Side-chain changes in a nanobody against a DUF2790 protein

The target is a DUF2790 domain-containing protein from Oceanospirillaceae, and the binder is a nanobody of 125 residues.

Target sequence: MSRLSYVLKYLTVIGILGFYGIAASAECRDFDAIAAANAKAASYFKDGEVFHPAVVQKVHNTSGRKEIASYIKTGEKRYSIFTLVDAECKVKFRKRTRQGD

Starting nanobody: QVQLQESGGGLVQAGGSLRLSCTTSGFPFPYYTFSWFRQAPGEEREFVGAIGPYSGKTDYADSVEGRFTISRDNAKNTFYLQMNSLKTEDTAVYYCARFNPYSPDIRDPESYDVWGQGTQVTVSS

Modelled complex:
Amino acid sequence: MSRLSYVLKYLTVIGILGFYGIAASAECRDFDAIAAANAKAASYFKDGEVFHPAVVQKVHNTSGRKEIASYIKTGEKRYSIFTLVDAECKVKFRKRTRQGD
Amino acid sequence: QVQLQESGGGLVQAGGSLRLSCTTSGFPFPYYTFSWFRQAPGEEREFVGAIGPYSGKTDYADSVEGRFTISRDNAKNTFYLQMNSLKTEDTAVYYCARFNPYSPDIRDPESYDVWGQGTQVTVSS
Repeated sequence: MSRLSYVLKYLTVIGILGFYGIAASAECRDFDAIAAANAKAASYFKDGEVFHPAVVQKVHNTSGRKEIASYIKTGEKRYSIFTLVDAECKVKFRKRTRQGD
Repeated sequence: QVQLQESGGGLVQAGGSLRLSCTTSGFPFPYYTFSWFRQAPGEEREFVGAIGPYSGKTDYADSVEGRFTISRDNAKNTFYLQMNSLKTEDTAVYYCARFNPYSPDIRDPESYDVWGQGTQVTVSS
């Protein structure tokens, strides 16, 4: 067995560790989750505009998914948009309420 | 890790055109609002324009409306400032910046959490 087999084993181990590092950084951090949630929430309206800072309301312990409230205005109308953001920063609509309702 | 870097500044004659680029890394670019600001010597940092997430709605300062255009390329994590019909009063250091998603005011420099180092634009008569 040649010394090339030994070098190949070390390269494989380094590759695995690099992969683990990439996987460990795959979470959707609150800062990014809020950006993603606000972007999605504003897109539901022609002229949607964030008027109040979003709130991370809950982090689900098992999945790491985050419930986020976004606050969007269009003209004089104001809405709360509640979304669920997964570990890949993908945003799923939950509900919408209009302020004054 | 979050980085913004401007490029494309230089010397140009009045009436000319220049295109600035802001290359970014370390965050999910498509979700963010970005802006260009500029600062002339002895002046406060002035809002130039902003571009929203994805295909991006734009908003411009009155002084540049109709002359400047902001665009983004989400595949390259880059956004641009196309400056046409340049005037000597456009001379400044131009900064790109990422909007802090916790902030509500897109035109306030304090609402931006990451800045580039700036690129000089000089418009000669």

Numbering runs sequentially along each chain and follows no antibody scheme. The target's site includes a helical face carrying F31, D32, I34, A35 and A39, the loop that follows it, and C89 on a strand. At the start, the binder's CDR1 lies against the helix and reaches C89, CDR2 meets A39, and CDR3 gathers around F31. Every structure and binding effect described here is computed rather than measured. Each round alters the baseline, meaning the best design so far.

1. Were the binder to take on N to F at position 100, the result would be a large predicted loss of binding. In the baseline, this CDR3 asparagine rests against target F31; with phenylalanine, the complex has no reliable modelled arrangement. Pairing two aromatic rings can be favorable, but there may be too little room here.

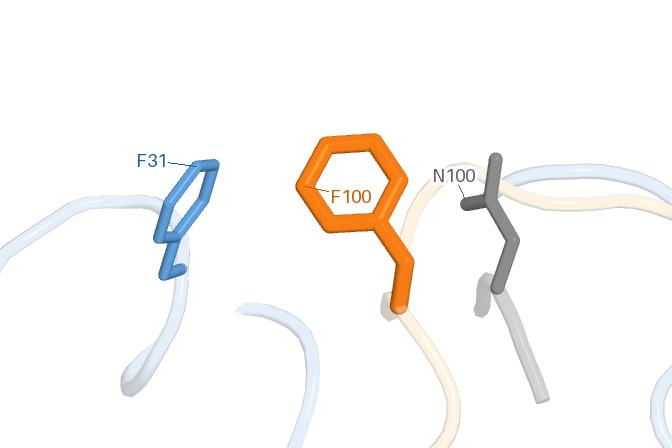
N to F at binder position 100 beside target F31, with the old side chain gray, the new one orange and the target blue. These views use one predicted model apiece and draw its polar contacts as dashes; the text follows the consensus of the predictions, so the two can differ.

2. D to S at position 105, when placed in the baseline, leaves predicted binding about where it was. Neither side chain makes a lasting target contact from this CDR3 position, which probably explains why removing the charge matters little. The baseline keeps aspartate.

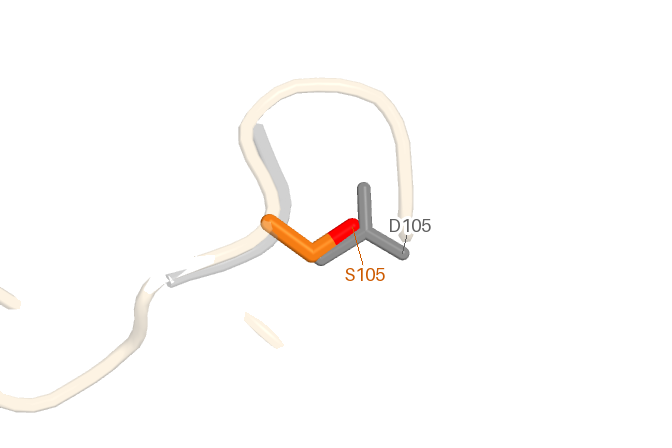
D to S at binder position 105, with no target residue near enough to draw.

3. For the variant with R to K at position 98, predicted binding strength shrinks sharply. The CDR3 arginine lies against target F31, whereas the lysine variant cannot be placed with confidence. Both residues are positive, so charge alone seems insufficient; arginine's flat guanidinium group may be what suits the ring.

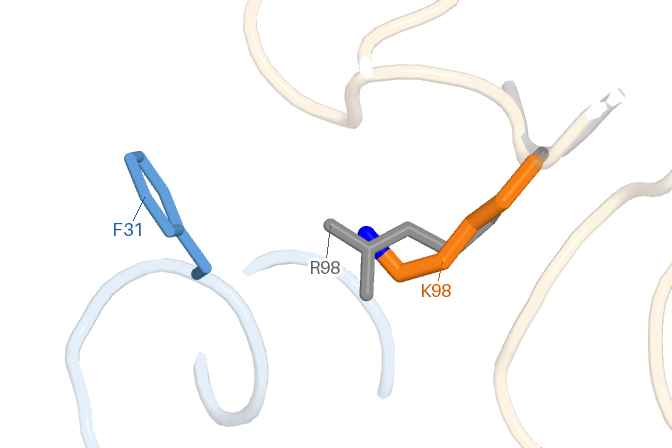
R to K at binder position 98, beside target F31.

4. Were the binder to take on P to Y at position 28, Y to V at 32, K to R at 57 and P to F at 104, predicted binding would fall steeply. In the baseline, binder P28 touches target D32, while binder Y32 hydrogen-bonds to D32 and packs against F31 and A35. Binder K57 and P104 only graze the target's loop. The variant's placement is uncertain. Losing the tyrosine is a plausible cause, but this round cannot separate the four changes.

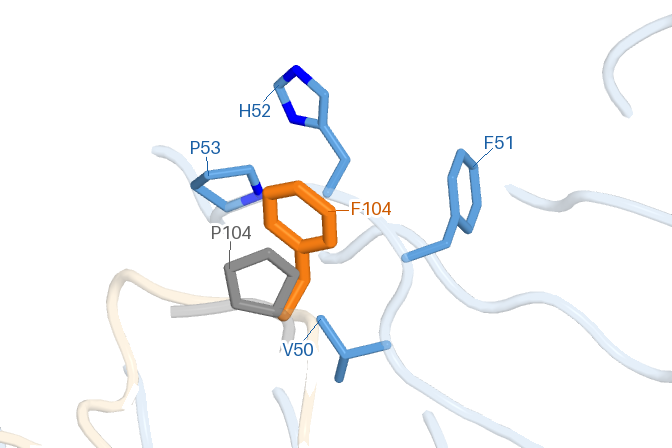
P to F at binder position 104, with target V50, F51, H52 and P53.

5. R to M at position 98, when placed in the baseline, shifts predicted binding very unfavorably. Methionine offers target F31 a long, uncharged chain, yet no dependable complex emerges. Taken with lysine, this suggests that neither a flexible chain nor a positive charge is enough to replace arginine.

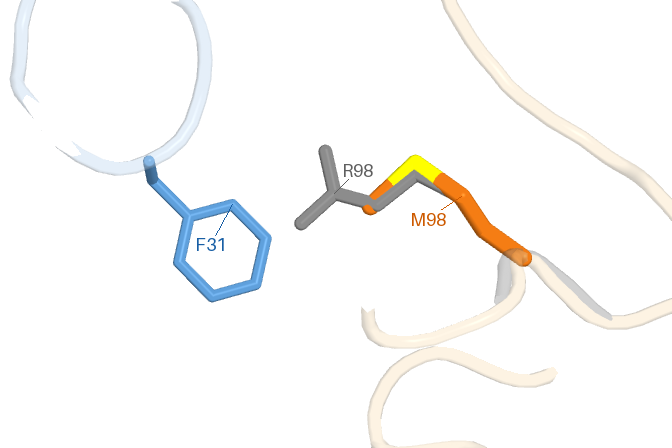
R to M at binder position 98 near target F31, with the variant overlaid on the baseline's pose.

6. For the variant with N to M at position 100, expected binding strength drops greatly. Asparagine's contact with target F31 gives way to an unsettled interface. A flexible hydrophobic residue thus fares poorly, as the aromatic one does, hinting that small size or polarity matters here.

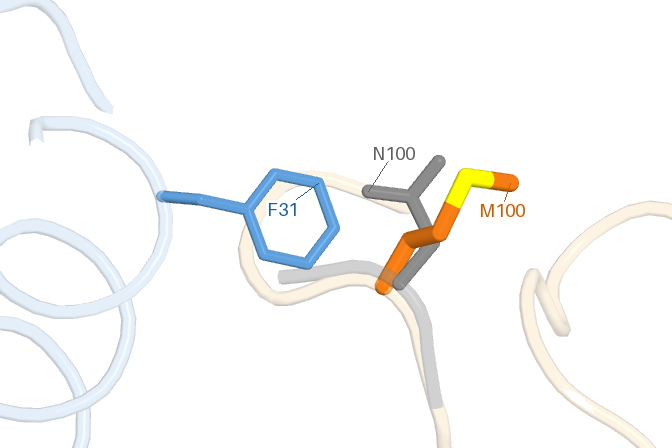
N to M at binder position 100 near target F31, with the variant overlaid on the baseline's pose.

7. Were the binder to take on P to V at position 53, the result would be a predicted loss of binding. This CDR2 proline sits on target A39, and the valine variant finds no well-defined fit. Valine is also small and nonpolar, so proline's ring may contribute by holding the loop in shape.

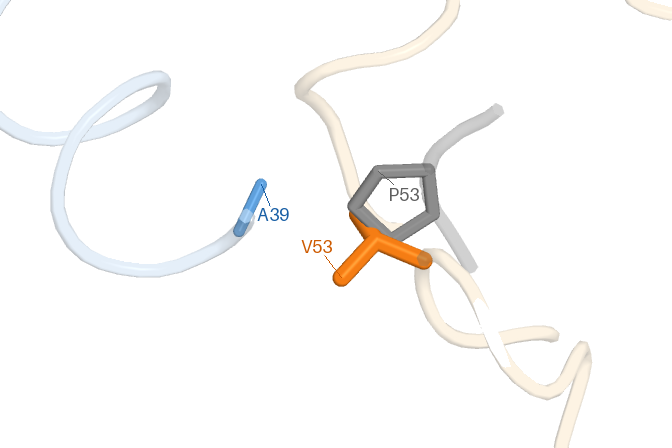
P to V at binder position 53, beside target A39.

8. Y to S at position 102, when placed in the baseline, shifts predicted binding unfavorably. The CDR3 tyrosine covers target F31 and I34; with serine, the binder's position is in doubt. Serine retains a hydroxyl but lacks the ring, which probably supplies the surface these hydrophobic residues need.

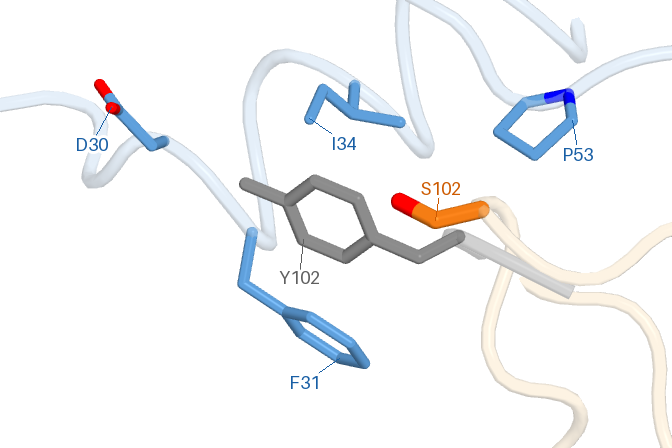
Y to S at binder position 102, with target D30, F31, I34 and P53.

9. For the variant with P to L at position 53, computed binding strength shrinks severely. Proline's contact with target A39 again gives way to an uncertain complex. Like valine, leucine frees the backbone, and its greater length may also crowd the helix.

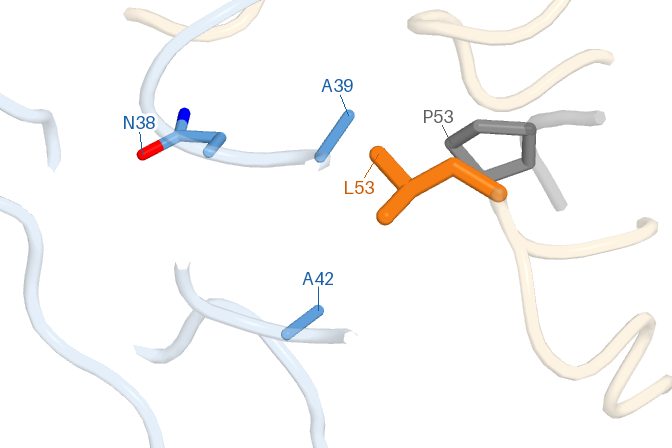
P to L at binder position 53, with target N38, A39 and A42.

10. Were the binder to take on G to E at position 52, predicted binding would weaken. This CDR2 glycine has no steady partner on the target, and the glutamate variant yields no trustworthy arrangement, so the contacts do not explain the loss. Repulsion from the target's acidic loop residues D47 and E49 is one possibility.

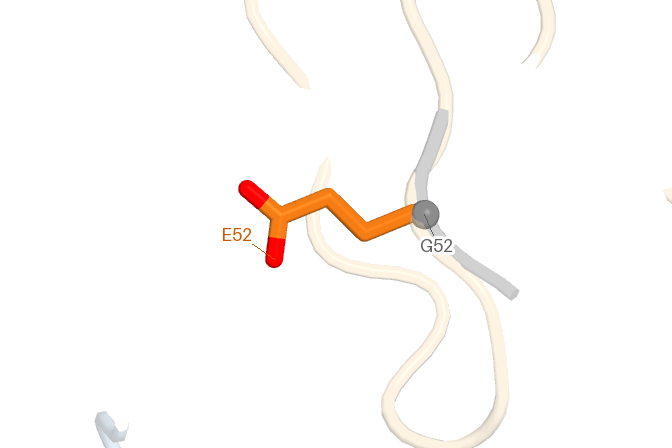
G to E at binder position 52, with no target residue near enough to draw.

11. Y to L at position 54, when placed in the baseline, shifts predicted binding favorably. The CDR2 tyrosine only brushes target A39, whereas leucine packs against it. Binder Y31 now reaches A39 too, although the backbone of binder P101 loses a hydrogen bond to target N38. The smaller, branched side chain may let the binder settle closer to the helix. This change is carried forward.

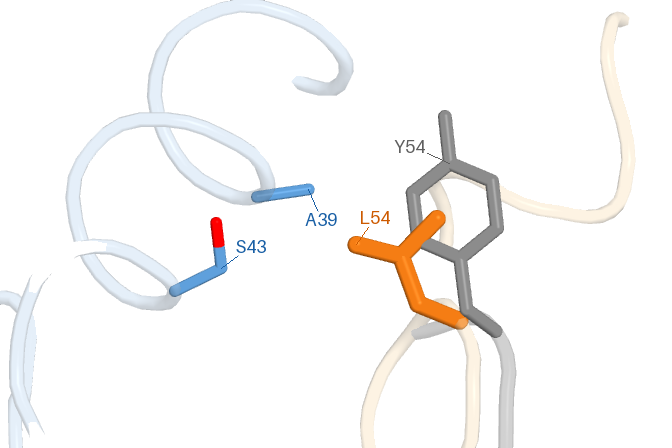
Y to L at binder position 54, with target A39 and S43.

12. For the variant with Y to K at position 31, Y to E at 32, K to P at 57 and R to S at 98, predicted binding strength falls drastically. In the baseline, binder Y31 covers target A35, A36 and A39 and hydrogen-bonds to the C89 backbone. Binder Y32 and R98 meet target F31, and binder K57 now bonds to the target's K46 backbone and forms a salt bridge with D47. The variant cannot be reliably positioned. Glutamate near target D32 could be repulsive, but with so many contacts at stake no single change takes the blame.

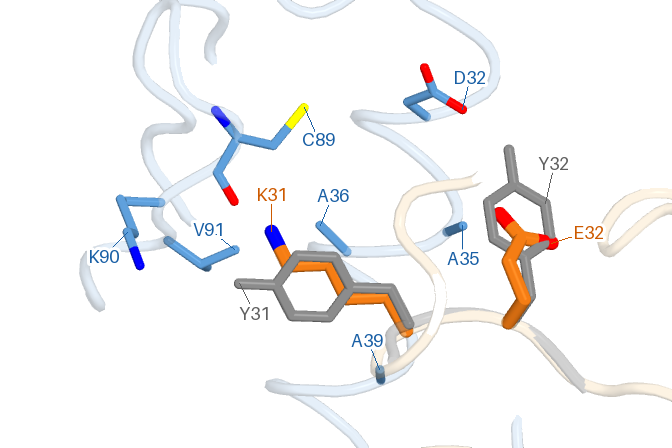
Y to K at binder position 31 and Y to E at 32, overlaid on the baseline's pose, with target residues including D32, A35, A39 and C89.

13. Were the binder to take on P to V at position 104, the result would be a large predicted improvement in binding. This CDR3 proline makes no consistent contact, while valine packs against target F51 and H52. Its branched, nonpolar side chain appears to extend the interface onto the target's loop, perhaps helped by a freer backbone. Valine joins the baseline.

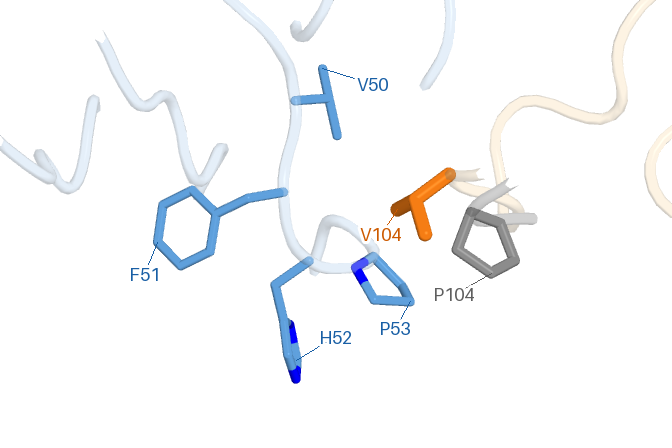
P to V at binder position 104, with target V50, F51, H52 and P53.

14. Y to R at position 32, when placed in the baseline, shifts modelled binding strongly for the worse. Arginine forms a salt bridge with target D32 but gives up tyrosine's packing on F31 and A35. Elsewhere, binder Y31 loses its hydrogen bond to target C89, and binder L54 and R98 lose their packing on target A39 and F31. One charge pair apparently cannot repay so much disruption.

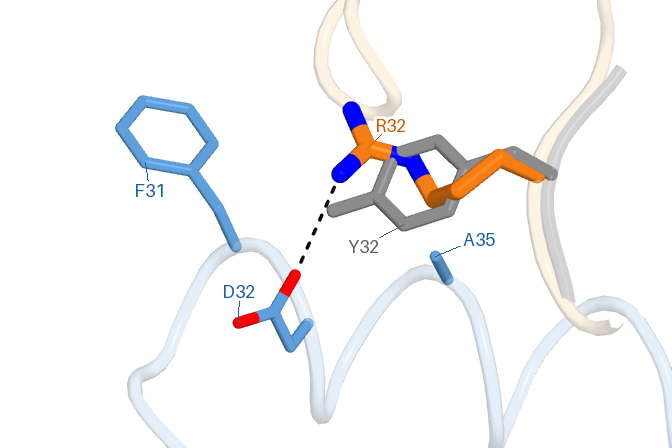
Y to R at binder position 32, with target F31, D32 and A35.

15. For the variant with L to W at position 54, predicted binding strength persists at about the same level. Leucine packs against target A39, while the much larger tryptophan only skims it. The extra bulk seems tolerated but brings no gain, and leucine stays.

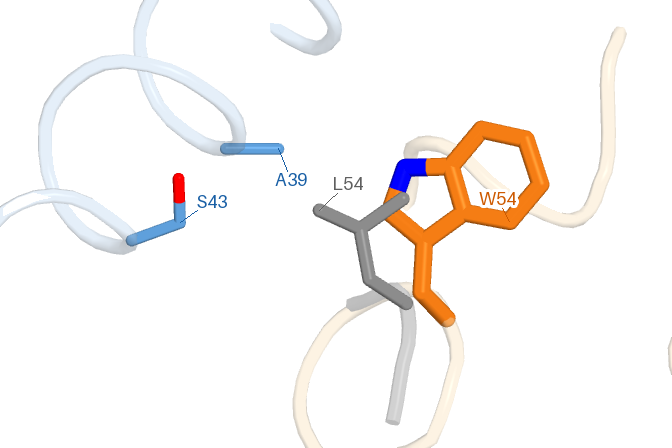
L to W at binder position 54, with target A39 and S43.

16. Were the binder to take on G to K at position 52, F to Q at 99, D to K at 105 and E to S at 110, predicted binding would improve. Binder K52 lightly touches target G48 and E49, and binder L54 gains contact with target S43. The three CDR3 positions have no steady target contact before or after. A more positive binder may suit the site's acidic residues, though no change is isolated. All four are carried forward.

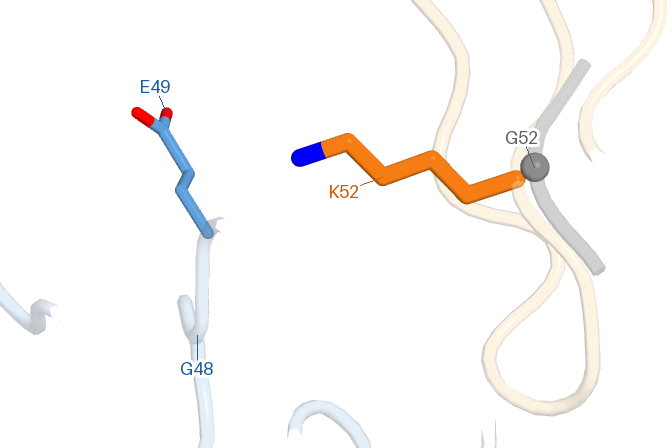
G to K at binder position 52, with target G48 and E49.

17. F to P at position 27, P to R at 28, L to F at 54 and R to G at 98, when placed in the baseline, shift predicted binding far downward. Beforehand, binder F27 grazes target D32 and P28 rests on it; binder L54 spans target A39, K40 and S43; and binder R98 meets target F31. Afterward, no clear arrangement emerges. Removing arginine is a likely contributor, given rounds 3 and 5, but the other changes may share the cost.

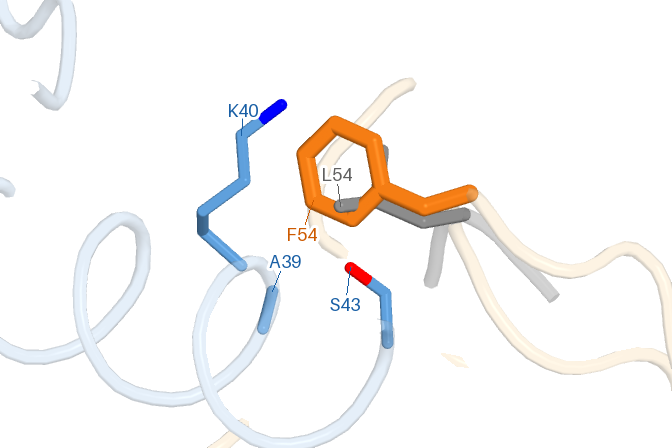
L to F at binder position 54, with target A39, K40 and S43.

The best design is that of round 16, predicted to bind far better than the start. It carries Y to L at position 54, P to V at 104, G to K at 52, F to Q at 99, D to K at 105 and E to S at 110. Its interface is modelled with confidence and again includes the hydrogen bond from the binder's P101 backbone to target N38.

Final nanobody: QVQLQESGGGLVQAGGSLRLSCTTSGFPFPYYTFSWFRQAPGEEREFVGAIKPLSGKTDYADSVEGRFTISRDNAKNTFYLQMNSLKTEDTAVYYCARQNPYSVKIRDPSSYDVWGQGTQVTVSS

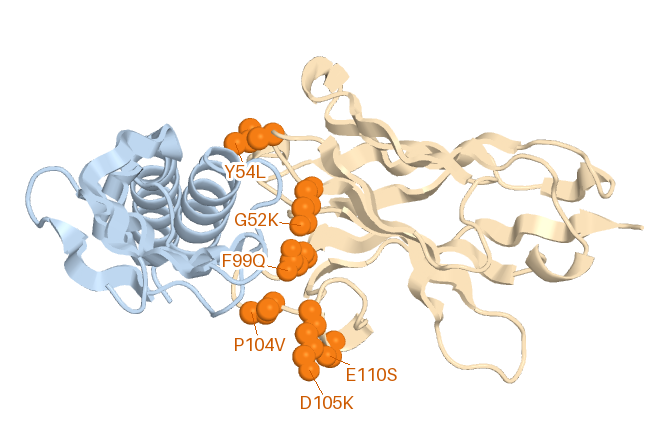
The final complex, with the target pale blue, the binder pale orange and side chains that differ from the start as orange spheres.

The predictions favor a binder that surrounds target F31 with tyrosines at positions 32 and 102, arginine at 98 and a small, polar asparagine at 100, alongside binder P101 and D113. Along the helix, the favored design keeps Y31 and the rigid P53, and places a nonpolar leucine at 54, where tryptophan does about as well. Against the target's loop, it uses valine at 104 to cover V50 through P53, and lysine at 57 to pair with D47. Added positive charge at the margins may help, though that evidence comes from combined changes. The predictions disfavor larger hydrophobic residues at binder position 100, glutamate at 52, the replacements tried for P53 and R98, and giving up an interface tyrosine's ring, even in exchange for a salt bridge.